The site considered here, on a PaaI family thioesterase from Pseudomonadota, sets a largely nonpolar helix beside the edge of a β-strand. A binder must therefore solve two chemical problems at once: offering hydrogen-bond partners to the strand's backbone and fitting side chains against the helix. The starting design is a 64-residue minibinder.

Target sequence: AAILLDSVMGLAVQTTLPAGTGYTTLEFKISFIRGMSQDTGVVRTEGKVINAGRRVATAEASITDASGKLLAHATTTCLVFELP

Starting binder: PSIEEKLRIAIKVFNRISKNFRIEGFKYRKRDRSVTLYAFKLSGGEDEDGALAAAAMLAAFRAL

Predicted complex (target, then binder):
């Protein structure tokens, strides 16, 4: 679950960044609400940028199952920098 | 390449490596600054492969 949340938040942040910039995670918090298994089926992982400043970006993400039940939620704070 | 095309390529990288999850679809909403991934858990994967797959996906996206 954590892998999907981290991935989608990272992708969302990256879509807001110019070429030649990257980010690193300063912190993130994950709330595990329900487990998932092979029987959970297709899950929807949505990541959204909350704020995209020059040096700091914040994002949140959630995972829901097909019925809309919340499985996990996360927030992150990322440092934005130019790549060498 | 467009953001959607970059996502498509990055997802293929993830799916080649991950034995824990398979991403079957995505949505990108520019106005909302959001990315959605539709995935399901695989029966025989190891959790450690997921971290490698995620890192590779993000690196592939960043390189495009």
């Amino acid at each position: 679950a954590a892998i999907l949340l981290d991935s989608v938040m990272g992708l969302a942040v990256q879509t807001t960044l110019p070429a030649g910039t990257g980010y690193t995670t300063l912190e993130f918090k994950i709330s595990f609400i329900r487990g998932m298994s092979q029987d959970t089926g297709v899950v929807r992982t949505e990541g959204k940028v909350i704020n995209a400043g020059r040096r700091v970006a914040t994002a949140e993400a959630s995972i829901t199952d097909a019925s809309g039940k919340l499985l996990a939620h996360a927030t992150t704070t990322c440092l934005v920098f130019e790549l060498p | 390449p467009s953001i959607e095309e970059k996502l498509r390529i990055a997802i293929k990288v993830f799916n080649r490596i991950s034995k824990n999850f398979r991403i079957e679809g995505f949505k990108y909403r520019k106005r909302d600054r959001s990315v959605t991934l539709y995935a399901f858990k695989l029966s025989g994967g190891e959790d450690e492969d997921g971290a490698l797959a995620a890192a590779a996906m993000l690196a592939a996206f960043r390189a495009l």

Every structure described is computed, and every gain, loss or lack of change is an estimate rather than a measurement. Each mutant is made from, and compared with, the best design so far, called the working design. Swaps always refer to binder residues.

## Mutant 1: position 40

The swap p.Phe40Gln removes a ring on the binder's second strand that rests against target Val42. Predicted affinity is essentially unchanged. Glutamine only grazes target Gly41 and Val42, and binder Glu24 loses Val42, suggesting that this patch contributes little.

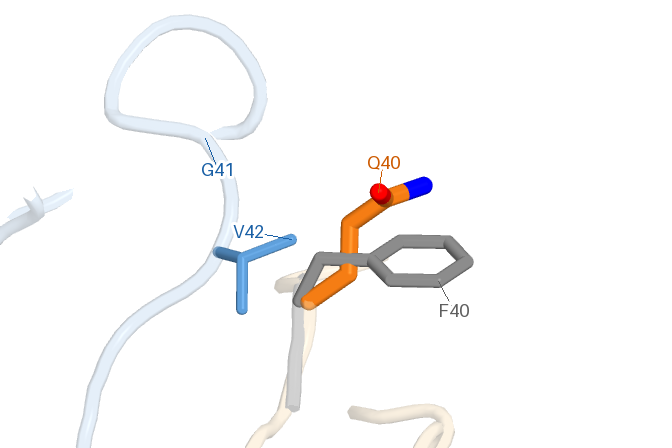
The p.Phe40Gln swap near target Gly41 and Val42, with the old side chain gray, the new one orange and target residues blue. The close-ups each come from a single predicted structure, whose polar contacts are dashed; a bond that most other predictions lack is treated as absent in the text.

## Mutant 2: both strands, a loop and a helix

In p.Tyr28Phe/p.Ala39Asn/p.Ser43Ala/p.Ala54Leu, the original residues touch, respectively, target Thr15; Leu4 and the Val43 backbone; Gln38; and, faintly, Ile3 and Ser7. The mutant is far inferior by the score. No reliable binding mode emerges, so neither new contacts nor a culprit can be identified.

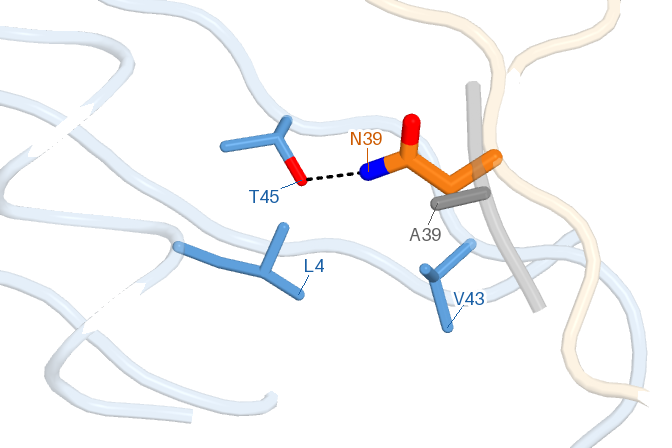
The p.Ala39Asn swap with target Leu4, Val43 and Thr45.

## Mutant 3: position 32

Loop residue Asp32, lengthened by p.Asp32Glu, just reaches target Lys48. The modelled interaction holds steady. Glutamate keeps both the charge and the marginal contact, which probably explains the indifference.

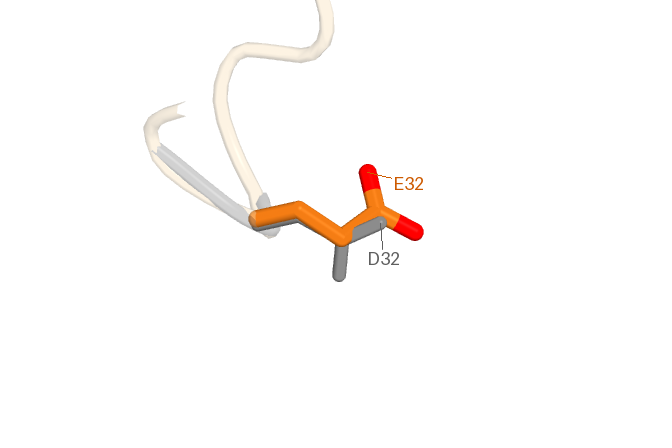
The p.Asp32Glu swap, with no target residue close enough to be drawn.

## Mutant 4: position 54

On the binder's second helix, p.Ala54His replaces a methyl group that scarcely meets target Ile3 and Ser7. Predicted affinity rises, and this becomes the working design. Histidine lies against target Ile3 and Asp6 and hydrogen-bonds to Ser7, while binder Leu58 and Arg62 gain contact with target Tyr23. The ring seems to fill spare room while supplying a polar partner for the serine.

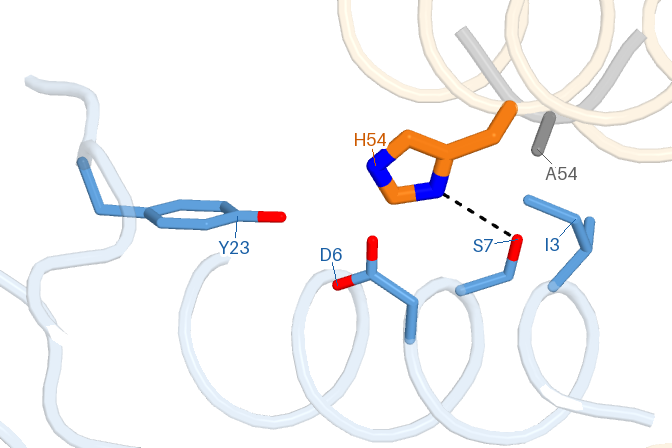
The p.Ala54His swap with target Ile3, Asp6, Ser7 and Tyr23.

## Mutant 5: positions 21, 24, 33 and 58

Next comes p.Phe21Met/p.Glu24Met/p.Arg33Asn/p.Leu58Ala. Phe21 touches target Leu4 and Met36, Glu24 touches Val42, and Leu58 covers Gly10, Leu11 and Tyr23. Arg33 contacts target Thr16 and hydrogen-bonds to the backbone of Val49 and Ile50.

The set is predicted to destabilize the complex greatly. The methionines retain target Leu4 and Val42, but Asn33 exchanges its strand bonds for one to Thr15, and Ala58 no longer reaches Leu11. Loosening strand and helix together is a plausible cause, though no swap is isolated.

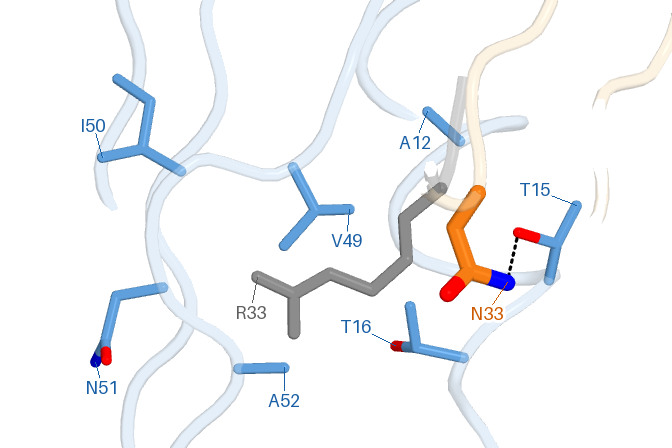
The p.Arg33Asn swap with target Ala12, Thr15, Thr16 and Val49 through Ala52.

## Mutant 6: positions 39 and 51

The pair p.Ala39Val/p.Ala51Pro alters a strand alanine, which touches target Leu4 and pairs with Val43, and a helical alanine that brushes target Ile3. The score hardly moves. Val39 preserves the old contacts, Pro51 settles against target Ile3, and binder Leu42 gains a backbone bond to Gln38. Both sites apparently accept modest extra bulk.

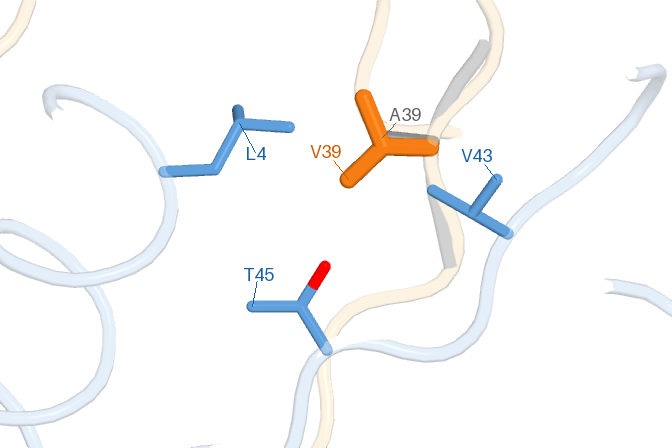
The p.Ala39Val swap with target Leu4, Val43 and Thr45.

## Mutant 7: position 21

With p.Phe21Asp, a carboxylate replaces the first-strand ring lying on target Leu4 and Met36. The swap is computed to be neutral. Aspartate barely reaches Leu4, and binder Leu58 and Phe61 lose target Gly10 and Leu11, respectively. The contacts do not explain this tolerance.

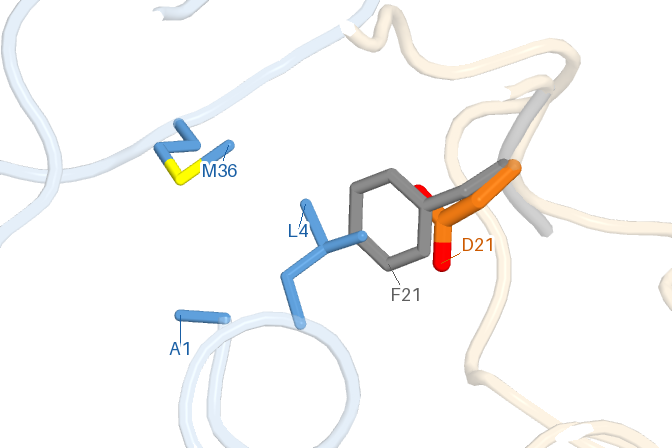
The p.Phe21Asp swap with target Ala1, Leu4 and Met36.

## Mutant 8: position 35

The swap p.Val35Tyr enlarges a residue that pairs with target Gly47 and nestles among Val8, Leu11 and Ala12. Predicted affinity falls sharply. Tyrosine keeps the pairing and hydrogen-bonds to target Thr15, but gives up Val8; binder Leu37 and Met57 lose Leu11, and Arg33 loses its packing on Val49. The ring is probably too large for this niche and displaces its neighbors.

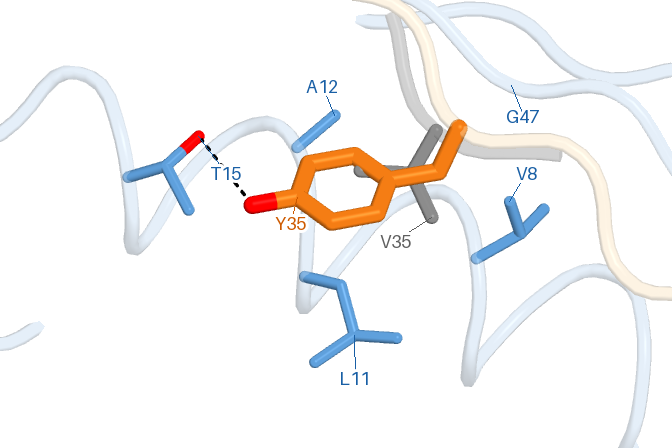
The p.Val35Tyr swap with target Val8, Leu11, Ala12, Thr15 and Gly47.

## Mutant 9: positions 21 and 44

In p.Phe21Tyr/p.Gly44Asp, the ring on target Leu4 and Met36 gains a hydroxyl, and a loop glycine without stable contacts gains a side chain. The modelled interaction gets stronger, and both swaps enter the working design. Tyr21 adds contact with target Ile3 and a hydrogen bond to the Ala1 backbone. Asp44 meets target Ser37 and bonds to the Gln38 backbone, while binder Lys41 and Leu42 also bond to that loop. These polar links may outweigh some lost helix packing, but the credit cannot be divided.

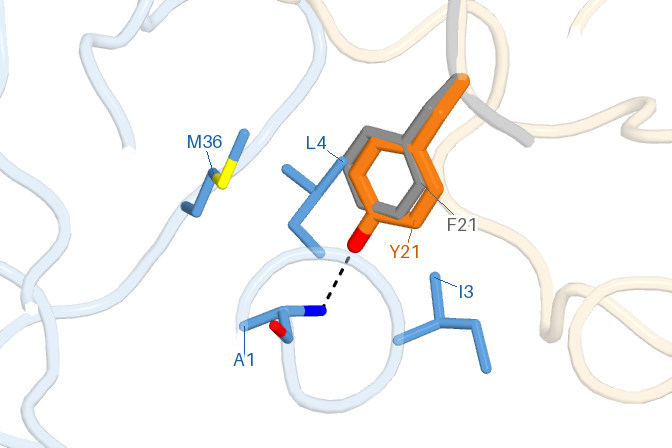
The p.Phe21Tyr swap with target Ala1, Ile3, Leu4 and Met36.

## Mutant 10: positions 21, 36, 39 and 43

The combination p.Tyr21Pro/p.Thr36Ile/p.Ala39Val/p.Ser43Thr alters that tyrosine along with residues touching, in order, target Arg44; Leu4 and Val43; and, lightly, Gln38. It is computed to be highly unfavorable. Ile36 adds target Glu46, Val39 keeps its partners and Thr43 bonds to Ala1, but Pro21 makes no lasting contact. Since aspartate was tolerated at 21, lost packing seems an insufficient explanation; proline, lacking an amide hydrogen, may disrupt the binder's strand.

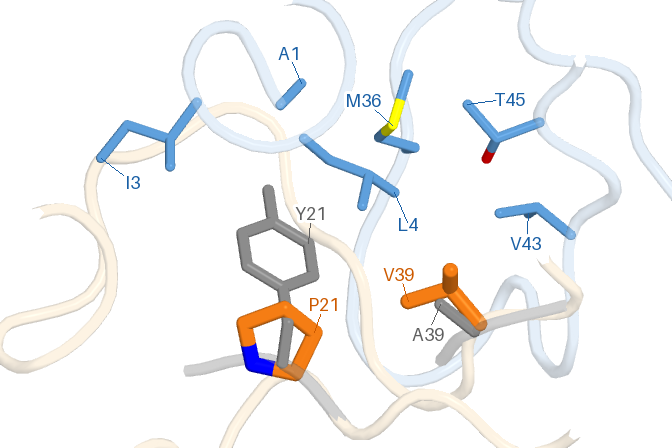
The p.Ala39Val and p.Tyr21Pro swaps with target Ala1, Ile3, Leu4, Met36, Val43 and Thr45.

## Mutant 11: positions 3, 14, 24 and 51

In p.Ile3Leu/p.Phe14Met/p.Glu24Phe/p.Ala51Val, binder Ile3 starts against target Thr15 and Glu24 against Val42. Phe14 and Ala51 skim target Ile3, the former also Ser7. The mutant is inferior by the score. Leu3 draws back from Thr15 while the other replacements keep similar contacts, yet binder Leu37 loses Leu11 and Ala39 loses Leu4. The strand may sit less snugly against the target helix.

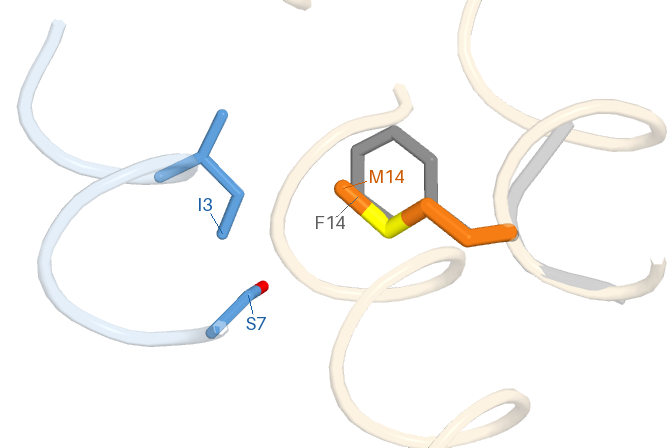
The p.Phe14Met swap with target Ile3 and Ser7.

## Mutant 12: positions 7 and 24

The swaps p.Leu7Tyr/p.Glu24Met replace a first-helix leucine on target Leu11 and Thr15 and the glutamate on Val42. The modelled interaction gets weaker. Met24 retains Val42, and Tyr7 retains Leu11 and hydrogen-bonds to Thr15. Binder Phe61 regains Leu11 but Val35 loses it, hinting that the new ring rearranges a crowded cluster.

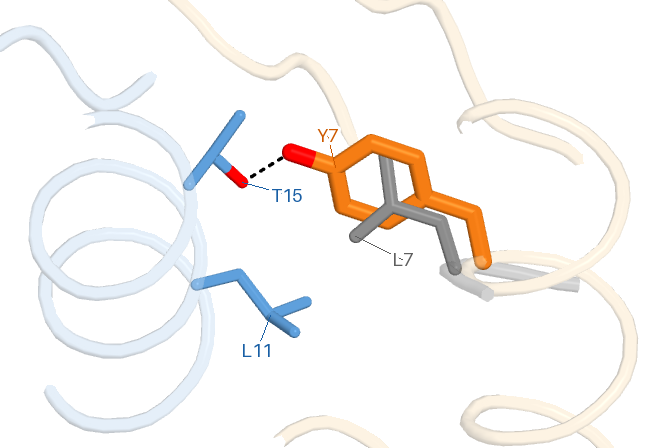
The p.Leu7Tyr swap with target Leu11 and Thr15.

## Mutant 13: positions 37 and 43

The pair p.Leu37Tyr/p.Ser43Tyr changes a leucine that pairs with target Thr45 and touches Val8 and Leu11, plus the serine near Gln38. Predicted affinity falls. Tyr43 stays peripheral, whereas Tyr37 keeps the leucine's partners and hydrogen-bonds to target Ser7. Binder His54 loses its own bond to Ser7 and Val35 loses Leu11, so the tyrosine may compete with existing contacts.

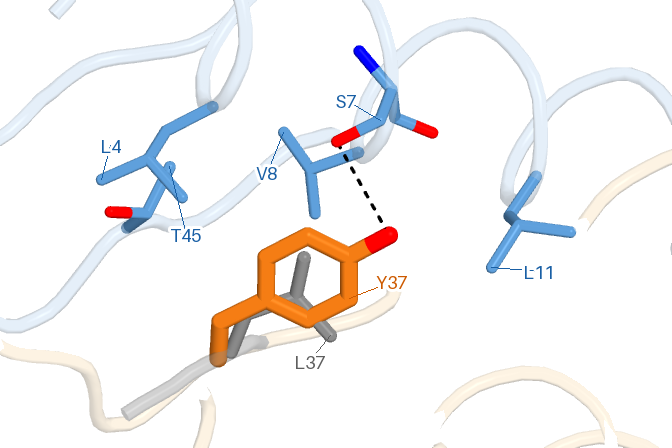
The p.Leu37Tyr swap with target Leu4, Ser7, Val8, Leu11 and Thr45.

## Mutant 14: position 28

Now made alone, p.Tyr28Phe strips the hydroxyl from a ring resting on target Thr15. Predicted affinity stays level. Phenylalanine makes the same contact, so the hydroxyl appears dispensable and this swap alone is unlikely to explain mutant 2.

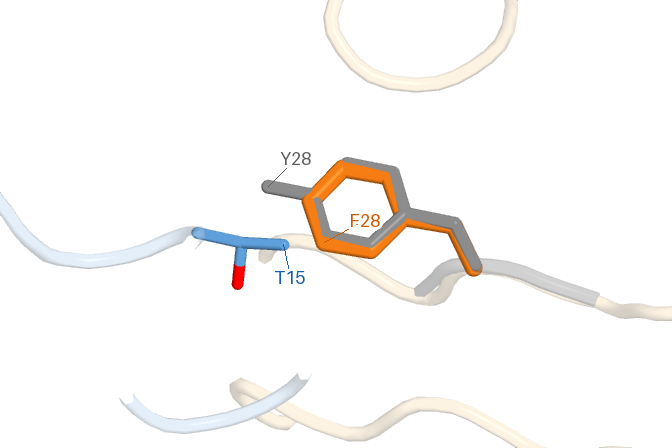
The p.Tyr28Phe swap with target Thr15.

## Mutant 15: positions 12, 40, 41 and 51

In p.Lys12Arg/p.Phe40Leu/p.Lys41Gln/p.Ala51Pro, Lys12 has no persistent partner, Phe40 touches target Val42, Lys41 touches Ser37 and bonds to the Met36 backbone, and Ala51 brushes target Ile3. The set is predicted to stabilize the complex and is carried forward whole. Leu40 covers target Gly41 and Val42, Gln41 keeps only Ser37, and Arg12 and Pro51 resemble their predecessors. The contacts offer no clear reason for the gain.

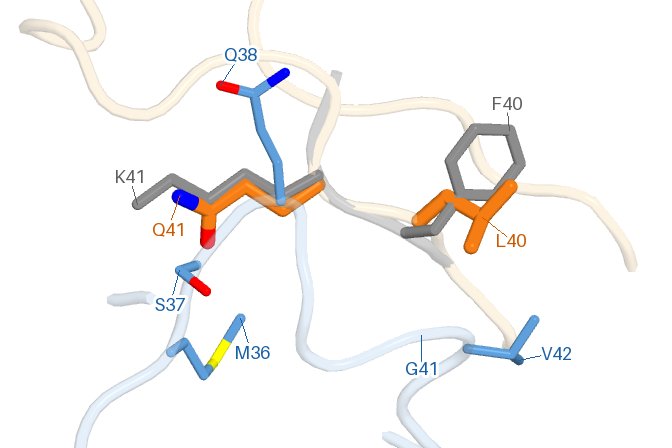
The p.Lys41Gln and p.Phe40Leu swaps with target Met36, Ser37, Gln38, Gly41 and Val42.

## Mutant 16: positions 14 and 47

The swaps p.Phe14Met/p.Asp47Glu concern residues that only skim target Ile3 and, for Phe14, Ser7. The modelled interaction gets much weaker. Met14 rests on Ser7 and Glu47 loses steady contact. Although binder Gln41 gains a backbone bond to Gly41, Leu42 and Asp44 lose contacts with Gln38, and Leu58 loses Leu11. Phe14 may support the binder's fold: both mutants replacing it fare worse, though neither isolates it.

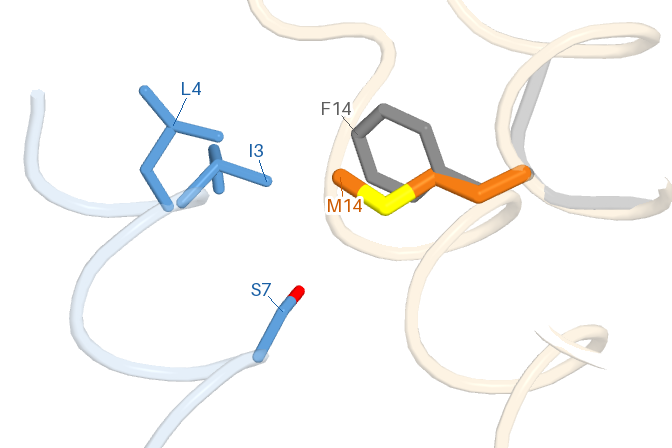
The p.Phe14Met swap with target Ile3, Leu4 and Ser7.

## What the predictions favor

The best design overall is mutant 15, which also carries the swaps of mutants 4 and 9. It is far superior to the start by the score, and its interface is predicted with confidence.

Final binder: PSIEEKLRIAIRVFNRISKNYRIEGFKYRKRDRSVTLYALQLSDGEDEDGPLAHAAMLAAFRAL

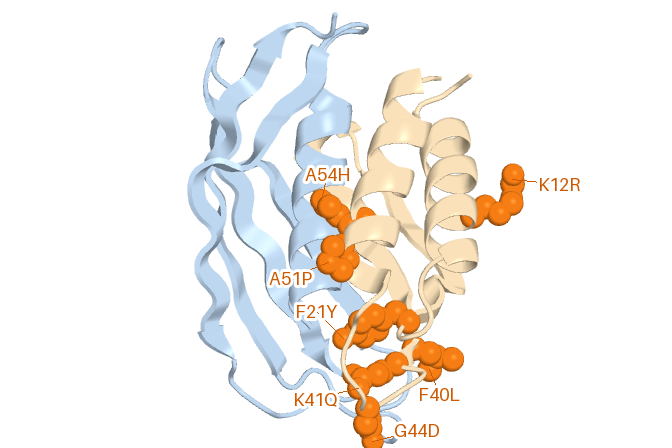
The final complex, with the target pale blue, the binder pale orange and side chains that differ from the start as orange spheres.

The predictions favor a binder strand whose residues 33, 35, 37 and 39 pair with the backbone of target Val49, Gly47, Thr45 and Val43. Aliphatic side chains suit the adjoining helix: valine at 35, leucine at 7, 37 and 58, and alanine or valine at 39, together covering target Leu4, Val8, Leu11 and Ala12.

Polar groups are favored around this core. Histidine at 54, bonded to target Ser7, is the only gain traced to a single swap. Tyr21 and Asp44 help as a pair, reaching the target backbone at Ala1 and Gln38, while binder Arg33 and Arg62 bond to it at Ile50 and Tyr23. Binder positions 28, 32 and 40 tolerate the single swaps tried.

The clearest thing to avoid is a large ring at 35. Mutants with several swaps also caution against tyrosine at 7 or 37, proline at 21, shortening Arg33 and Leu58, and replacing Phe14. A new hydrogen bond appears to be a poor trade when it disturbs the packing around target Leu11.